# Reading a Minibinder Interface, Mutant by Mutant

The surface covered here belongs to a response regulator receiver protein from Bacteroidales. It comprises a helix bearing both polar and hydrophobic side chains, and a neighboring loop that leads into another helix. A 93-residue minibinder lies across it, using its own helices 2 and 3.

Target sequence: MGDVIDDRPLILVAEDNASNYLLIEILLKHTYRLIHAQNGREAVAFFQSHHPQLILMDIKMPEMNGYEATSEIRKSSADIPIIAVTAYAFTEDEKRILENGFNGYLSKPIKAQTLLQKIKEFLN

Starting binder: SYEEELEELAEEADELVKKARELINNASESIRDTAIQFIAQYEETKKVFKKMIEKGEADEDDFELMIRLLRYYKDYLRYQLYILRKEEEERNQ

Here is the predicted structure of the unmutated complex.
Amino acid sequence: MGDVIDDRPLILVAEDNASNYLLIEILLKHTYRLIHAQNGREAVAFFQSHHPQLILMDIKMPEMNGYEATSEIRKSSADIPIIAVTAYAFTEDEKRILENGFNGYLSKPIKAQTLLQKIKEFLN
Amino acid sequence: SYEEELEELAEEADELVKKARELINNASESIRDTAIQFIAQYEETKKVFKKMIEKGEADEDDFELMIRLLRYYKDYLRYQLYILRKEEEERNQ
Repeated sequence: MGDVIDDRPLILVAEDNASNYLLIEILLKHTYRLIHAQNGREAVAFFQSHHPQLILMDIKMPEMNGYEATSEIRKSSADIPIIAVTAYAFTEDEKRILENGFNGYLSKPIKAQTLLQKIKEFLN
Repeated sequence: SYEEELEELAEEADELVKKARELINNASESIRDTAIQFIAQYEETKKVFKKMIEKGEADEDDFELMIRLLRYYKDYLRYQLYILRKEEEERNQ
């Protein structure tokens, strides 16, 4: 009868690995709305068509990697929070990430508390 | 029950992890690094599921996703173990 409007923040998750996405979905779906992009090209397209409030961007993806997708998104939005998700975060990798349009990063393995805290840091 | 199925899947995956760890140290760097990272994510995921279940925070849809995810881990660990064993056999020829 009356529909409840879902006004939770929309998070775009760019992740090509189904198991990593399932974990992220389990962790976030009760707090946030999610849209799943399976590669960087979909991430750019879904950013343009869905206007998410935050992007979780895996660095390593087929078609268009996270650096390329972020570069494309930054052409039209300087301000949207983009959090890189990466298997390694050595000092030079962290510097490269932050210098290439990302606002933050998460290392794998994905930990629930770290993921939730990082998202909250940027969605105040 | 969902919890019984999750327990069975985790037990099967844990046994595969044990077997993989026996072979990891002698594997080539790329195969070893892939296996180590996947195992680490699997172990962290088990902690997440355990906490959600203990706190009563998992609904039916969550359990179904958890089961799907543990099946993915089990299947991929079986594949990783096959790769580790095949490389060991080739090294010992």

All structures and outcomes are computed, not measured: each effect comes from comparing how a model rates the predicted interfaces. Each mutant is made from, and judged against, the running best, initially the starting binder.

## Mutant 1

Problem: What does E44N do in binder helix 2?

Solution: The mutant is predicted to bind far worse. Glu44 rests against target Lys111, whereas Asn44 only grazes Ile110, Lys111 and Ala112. Losing both reach and negative charge beside a lysine is the likely cause.

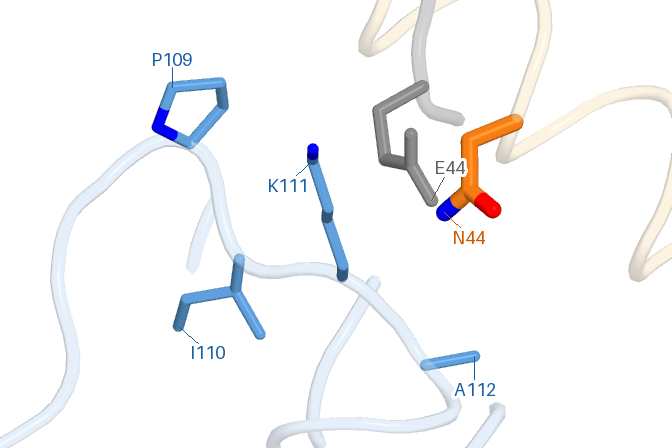
E44N near target Ile110, Lys111 and Ala112, with the old side chain gray, the new one orange and target residues blue. In every panel, a dashed line is a polar contact in that particular model; the text follows the consensus of the predictions, so the two can differ.

## Mutant 2

Problem: How does Q37R in helix 2 combine with D62N in helix 3?

Solution: The predicted effect is strongly negative. Arg37 gains a hydrogen bond to target Tyr88, and binder Asp59 gains one to target His30. Neutral Asn62, however, gives up aspartate's salt bridge with target Lys29 and its hydrogen bond to His30. That loss may dominate, though the mutations are not separated.

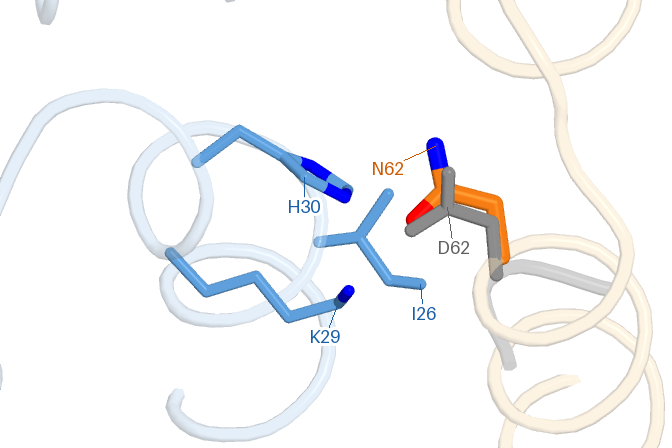
D62N beside target Ile26, Lys29 and His30.

## Mutant 3

Problem: What follows from Q41M in helix 2 with L65N in helix 3?

Solution: A much weaker binder is expected. Met41 still touches target Pro109 but cannot make glutamine's hydrogen bond to the Ile110 backbone. Asn65 hydrogen-bonds to target Glu25, yet places a polar group against Ile26, where leucine offered a hydrophobic partner. Either change could be costly.

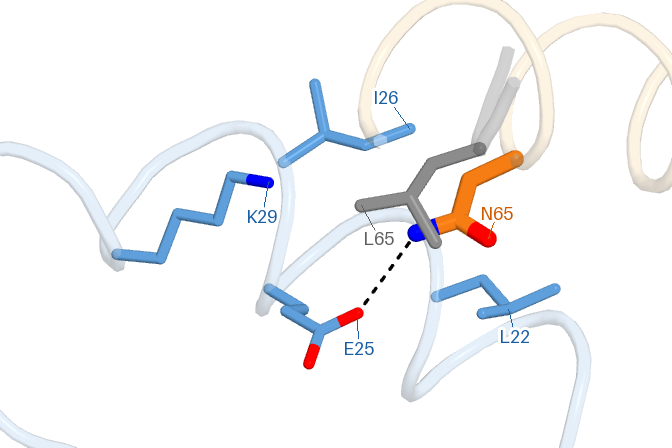
L65N among target Leu22, Glu25, Ile26 and Lys29.

## Mutant 4

Problem: Can helix 3 accommodate D62E and L65F?

Solution: This mutant is far less likely to bind, by the model. It cannot be placed reliably on the target, so its contacts are unknown. Both original residues meet target Lys29, and enlarging them together may crowd that area.

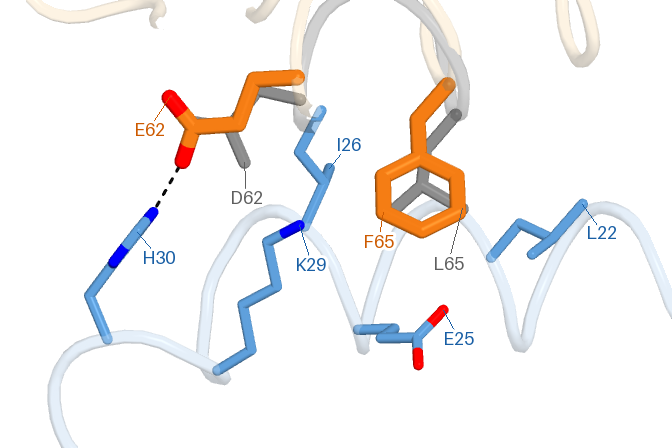
L65F and D62E with target Glu25, Ile26, Lys29 and His30.

## Mutant 5

Problem: What happens with L69F in helix 3?

Solution: It is inferior by the score. Leu69 sits against target Ser19, Leu22 and Leu23, while Phe69 retains only the first two. The rigid ring seems to fit less well, even though binder Tyr72 now reaches target Ala18.

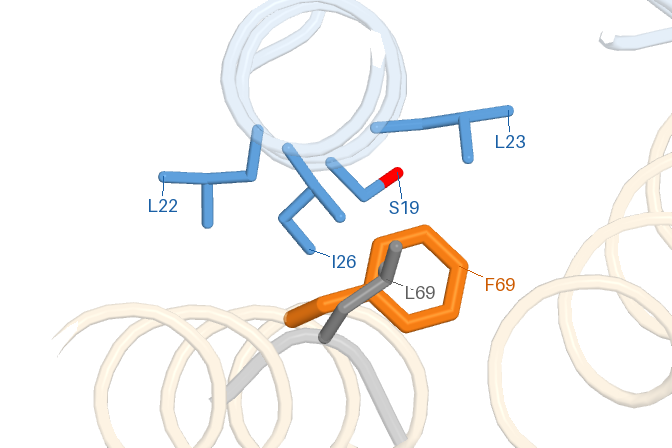
L69F facing target Ser19, Leu22 and Leu23.

## Mutant 6

Problem: How do V48R and F49Y fare in helix 2?

Solution: Predicted binding is much worse, and no trustworthy binding arrangement emerges. Val48 and Phe49 originally cover target Leu27 and Ile26, respectively. Adding a charge and a hydroxyl plausibly disrupts this hydrophobic patch.

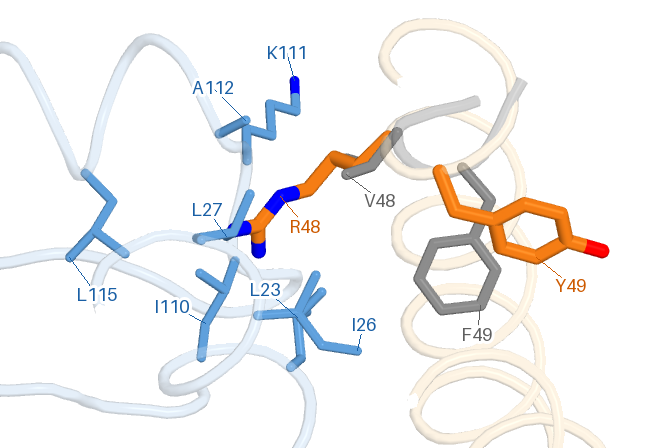
V48R and F49Y, laid onto the earlier design's pose, near target Ile26, Leu27 and Ala112.

## Mutant 7

Problem: What is the effect of T45L in helix 2 with L69N in helix 3?

Solution: The pair is markedly inferior by the score. Thr45 brushes target Leu23, but Leu45 finds no consistent partner. Asn69 hydrogen-bonds to the target Ser19 backbone while losing contact with Leu23. Leaving that leucine uncovered may outweigh the new bond.

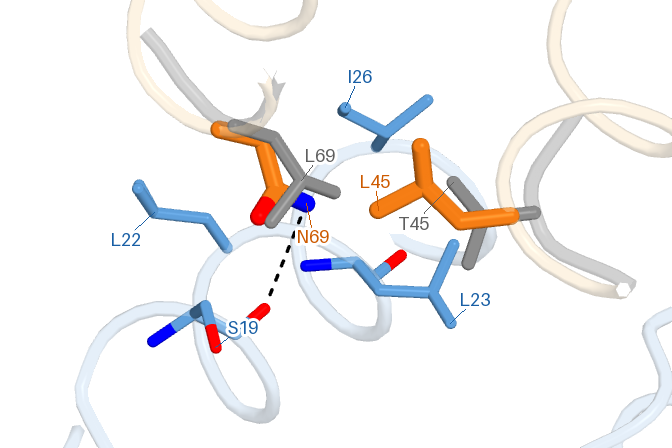
L69N and T45L around target Ser19, Leu22 and Leu23.

## Mutant 8

Problem: What does E44D, which keeps the charge, do in helix 2?

Solution: A weaker binder is expected. The shorter Asp44 hardly reaches target Lys111, and binder Gln41 loses its packing against target Ile110. With the larger drop for asparagine, this suggests that both length and charge matter.

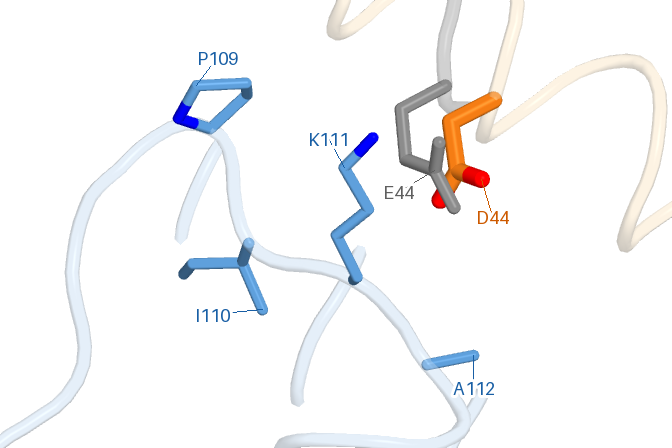
E44D beside target Ile110 and Lys111.

## Mutant 9

Problem: How does A40M in helix 2 compare?

Solution: The predicted effect is roughly neutral. Alanine and methionine both lean on target Pro109, and the longer side chain finds no additional partner.

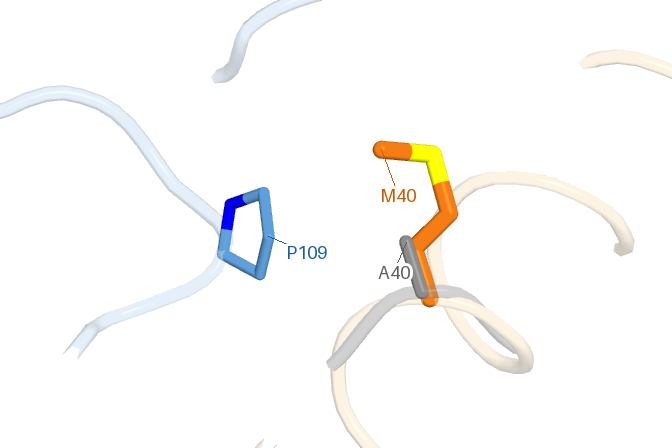
A40M next to target Pro109.

## Mutant 10

Problem: What results from D62H in helix 3?

Solution: The mutant is less likely to bind, by the model. His62 hydrogen-bonds to target His30 and the Ile26 backbone, but lacks aspartate's salt bridge with Lys29. Hydrogen bonds apparently do not replace that charge pairing.

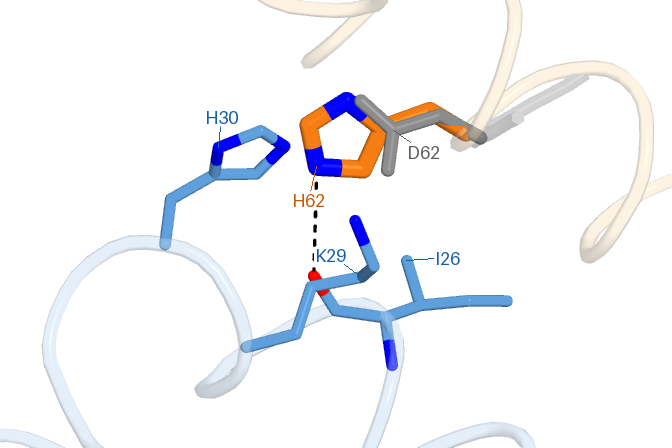
D62H with target Ile26, Lys29 and His30.

## Mutant 11

Problem: What does Y72D do in helix 3?

Solution: It is predicted to bind about equally well. The tyrosine's packing against target Ser19 gives way to a hydrogen bond from aspartate, apparently an even exchange. The running best is still the starting binder.

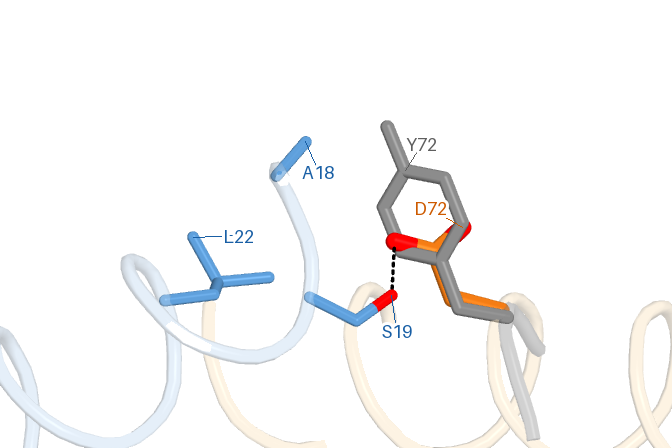
Y72D near target Ala18, Ser19 and Leu22.

## Mutant 12

Problem: How does V48I fare in helix 2?

Solution: The mutant is superior by the score. Ile48 keeps valine's contact with target Leu27 and also reaches Ala112. The extra carbon probably fills the space between these hydrophobic residues more fully. V48I is carried forward in the new running best.

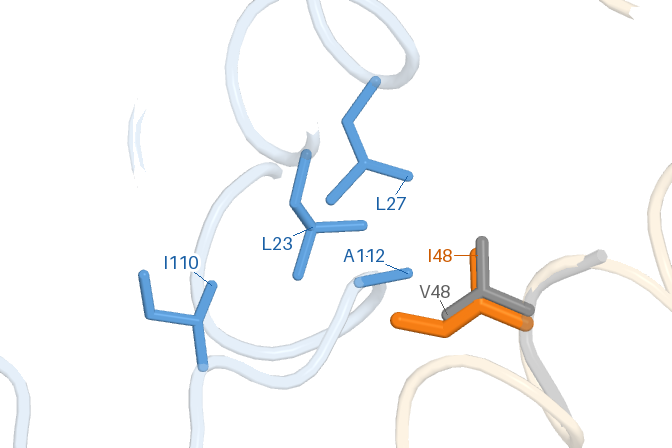
V48I between target Leu27 and Ala112.

## Mutant 13

Problem: What follows from L69A and Y76D in helix 3?

Solution: A stronger binder is expected. Ala69 touches only target Leu22, giving up Ser19 and Leu23. Asp76 hydrogen-bonds to target Asn17 and Ser19, where tyrosine had no lasting contact.

Elsewhere, binder Tyr73 bonds to target Asn20, Thr45 settles against Leu23 and Glu44 against Pro109, while Ile48 leaves Leu27. The smaller side chains may let the helices reseat, but neither mutation can be credited alone. Both join the running best.

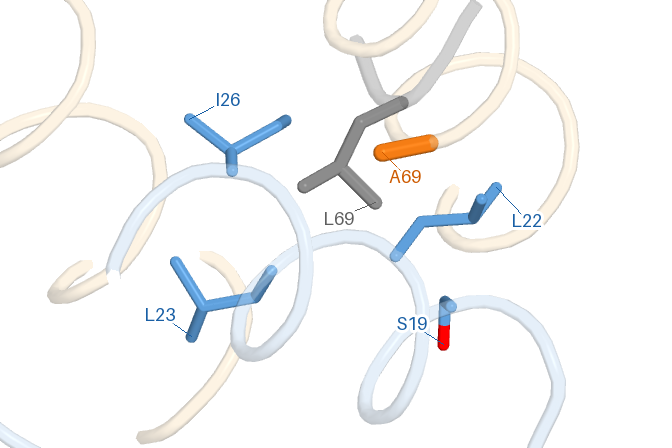
L69A facing target Ser19, Leu22 and Leu23.

## Mutant 14

Problem: What happens with A40D in helix 2?

Solution: It is comparable by the score and is not kept. Asp40 meets target Pro109 just as alanine does. Since methionine also makes little difference, this position seems tolerant of both size and charge.

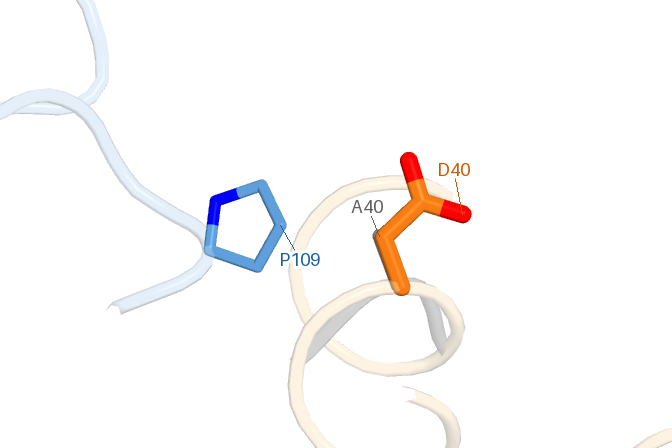
A40D next to target Pro109.

## Mutant 15

Problem: What is the effect of Y73F in helix 3?

Solution: Predicted binding is essentially unchanged, and Tyr73 stays. Removing the hydroxyl removes the hydrogen bond to target Asn20, while the ring remains against Ser19. That bond appears to contribute little.

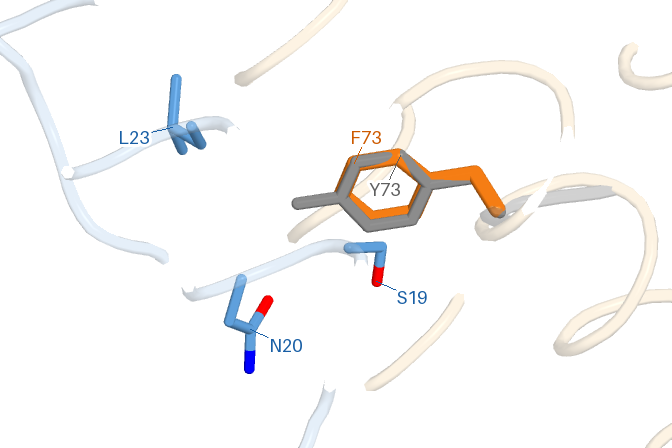
Y73F beside target Ser19 and Asn20.

## Mutant 16

Problem: How do Q41H and F49V combine in helix 2?

Solution: The mutant is predicted to bind far worse. His41 lies against target Lys108 and Pro109, without glutamine's hydrogen bond to the Ile110 backbone. The small Val49 falls short of target Ile26, which phenylalanine covers. Both losses may contribute.

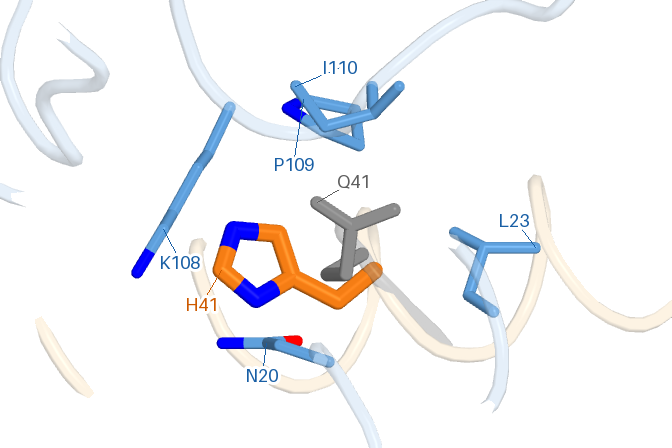
Q41H near target Lys108, Pro109 and Ile110.

## Mutant 17

Problem: What does Y73K do in helix 3?

Solution: Binding is about as likely as before, by the model, and the mutation is not retained. Like tyrosine, Lys73 rests on target Ser19 and hydrogen-bonds to Asn20, although binder Asp76 loses its bond to Ser19. An aromatic ring seems optional here.

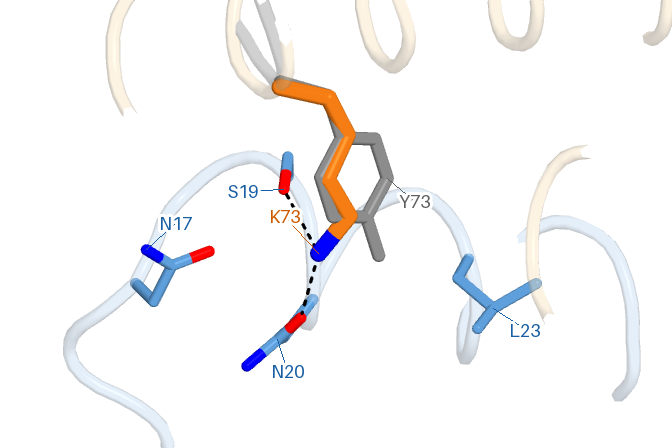
Y73K with target Asn17, Ser19 and Asn20.

## Mutant 18

Problem: What results from Q41L and I48T in helix 2?

Solution: The predicted effect is negative. Leu41 abandons target Pro109 and Ile110, including the backbone hydrogen bond, for Ser19, Asn20 and Leu23. The smaller, polar Thr48 touches only target Leu27, whereas Ile48 in the running best meets Leu23, Lys111 and Ala112. Binder Phe49 and Met52 also lose target Ile26, suggesting that the helix shifts unfavorably.

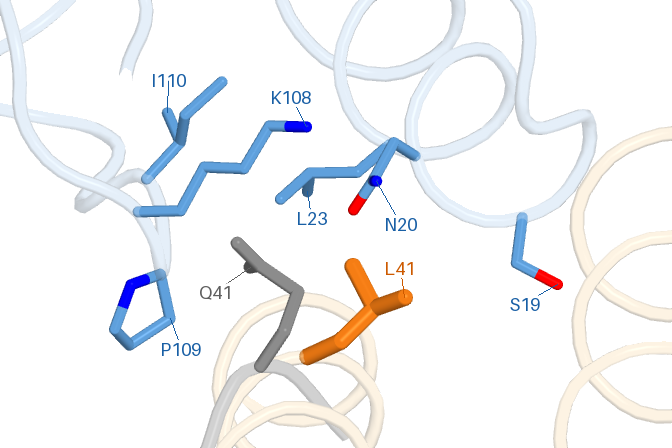
Q41L among target Ser19, Asn20, Leu23, Pro109 and Ile110.

## Mutant 19

Problem: How does F49D in helix 2 fare with D59E in the following loop?

Solution: The pair is inferior by the score. Asp49 scarcely touches target Ile26, and position 59 remains marginal near target His30 with either acid. Losing phenylalanine's hydrophobic cover is the likelier cause, despite a new salt bridge between binder Asp61 and target Lys29.

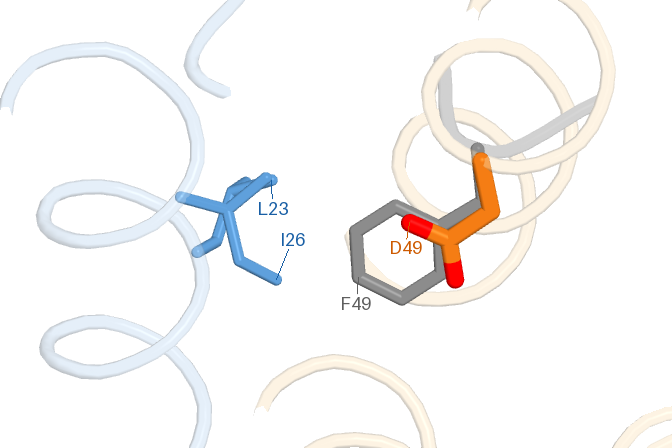
F49D near target Leu23 and Ile26.

## What this target wants

The best design overall is mutant 13, carrying V48I, L69A and Y76D. It is predicted to bind better than the starting binder, with a confidently modelled interface.

Final binder: SYEEELEELAEEADELVKKARELINNASESIRDTAIQFIAQYEETKKIFKKMIEKGEADEDDFELMIRALRYYKDDLRYQLYILRKEEEERNQ

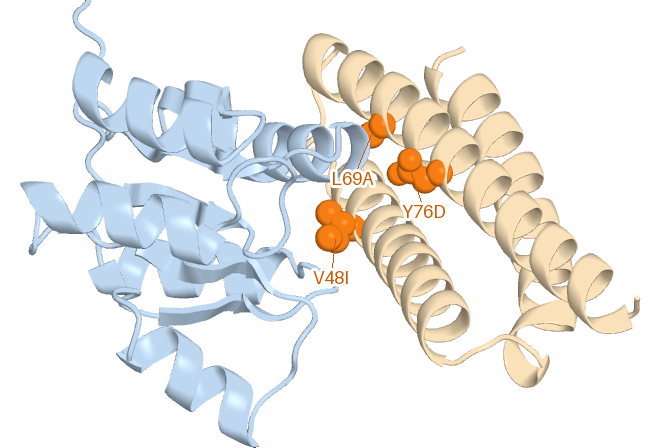
The final complex, with the target pale blue, the binder pale orange and side chains that differ from the start as orange spheres.

The predictions favor a hydrophobic center. Binder Ile48 meets target Leu23 and Ala112, while Phe49, Met52 and Leu65 cover target Ile26. Polar replacements at 48, 49 and 65 fare poorly, though each is tested only alongside another mutation.

Around that center, the predictions favor polar side chains of the right reach: Gln41 for the target Ile110 backbone, the long acid Glu44 for target Lys111, and Asp62 for target Lys29 and His30. A small Ala69 together with Asp76, which bonds to target Asn17 and Ser19, is also favored. Binder positions 40, 72 and 73 tolerate the replacements tried.

By these predictions, a design should avoid shortening Glu44, removing the charge at 62, putting a bulky ring at 69, or giving up Gln41's backbone hydrogen bond and the hydrophobic cover on target Ile26.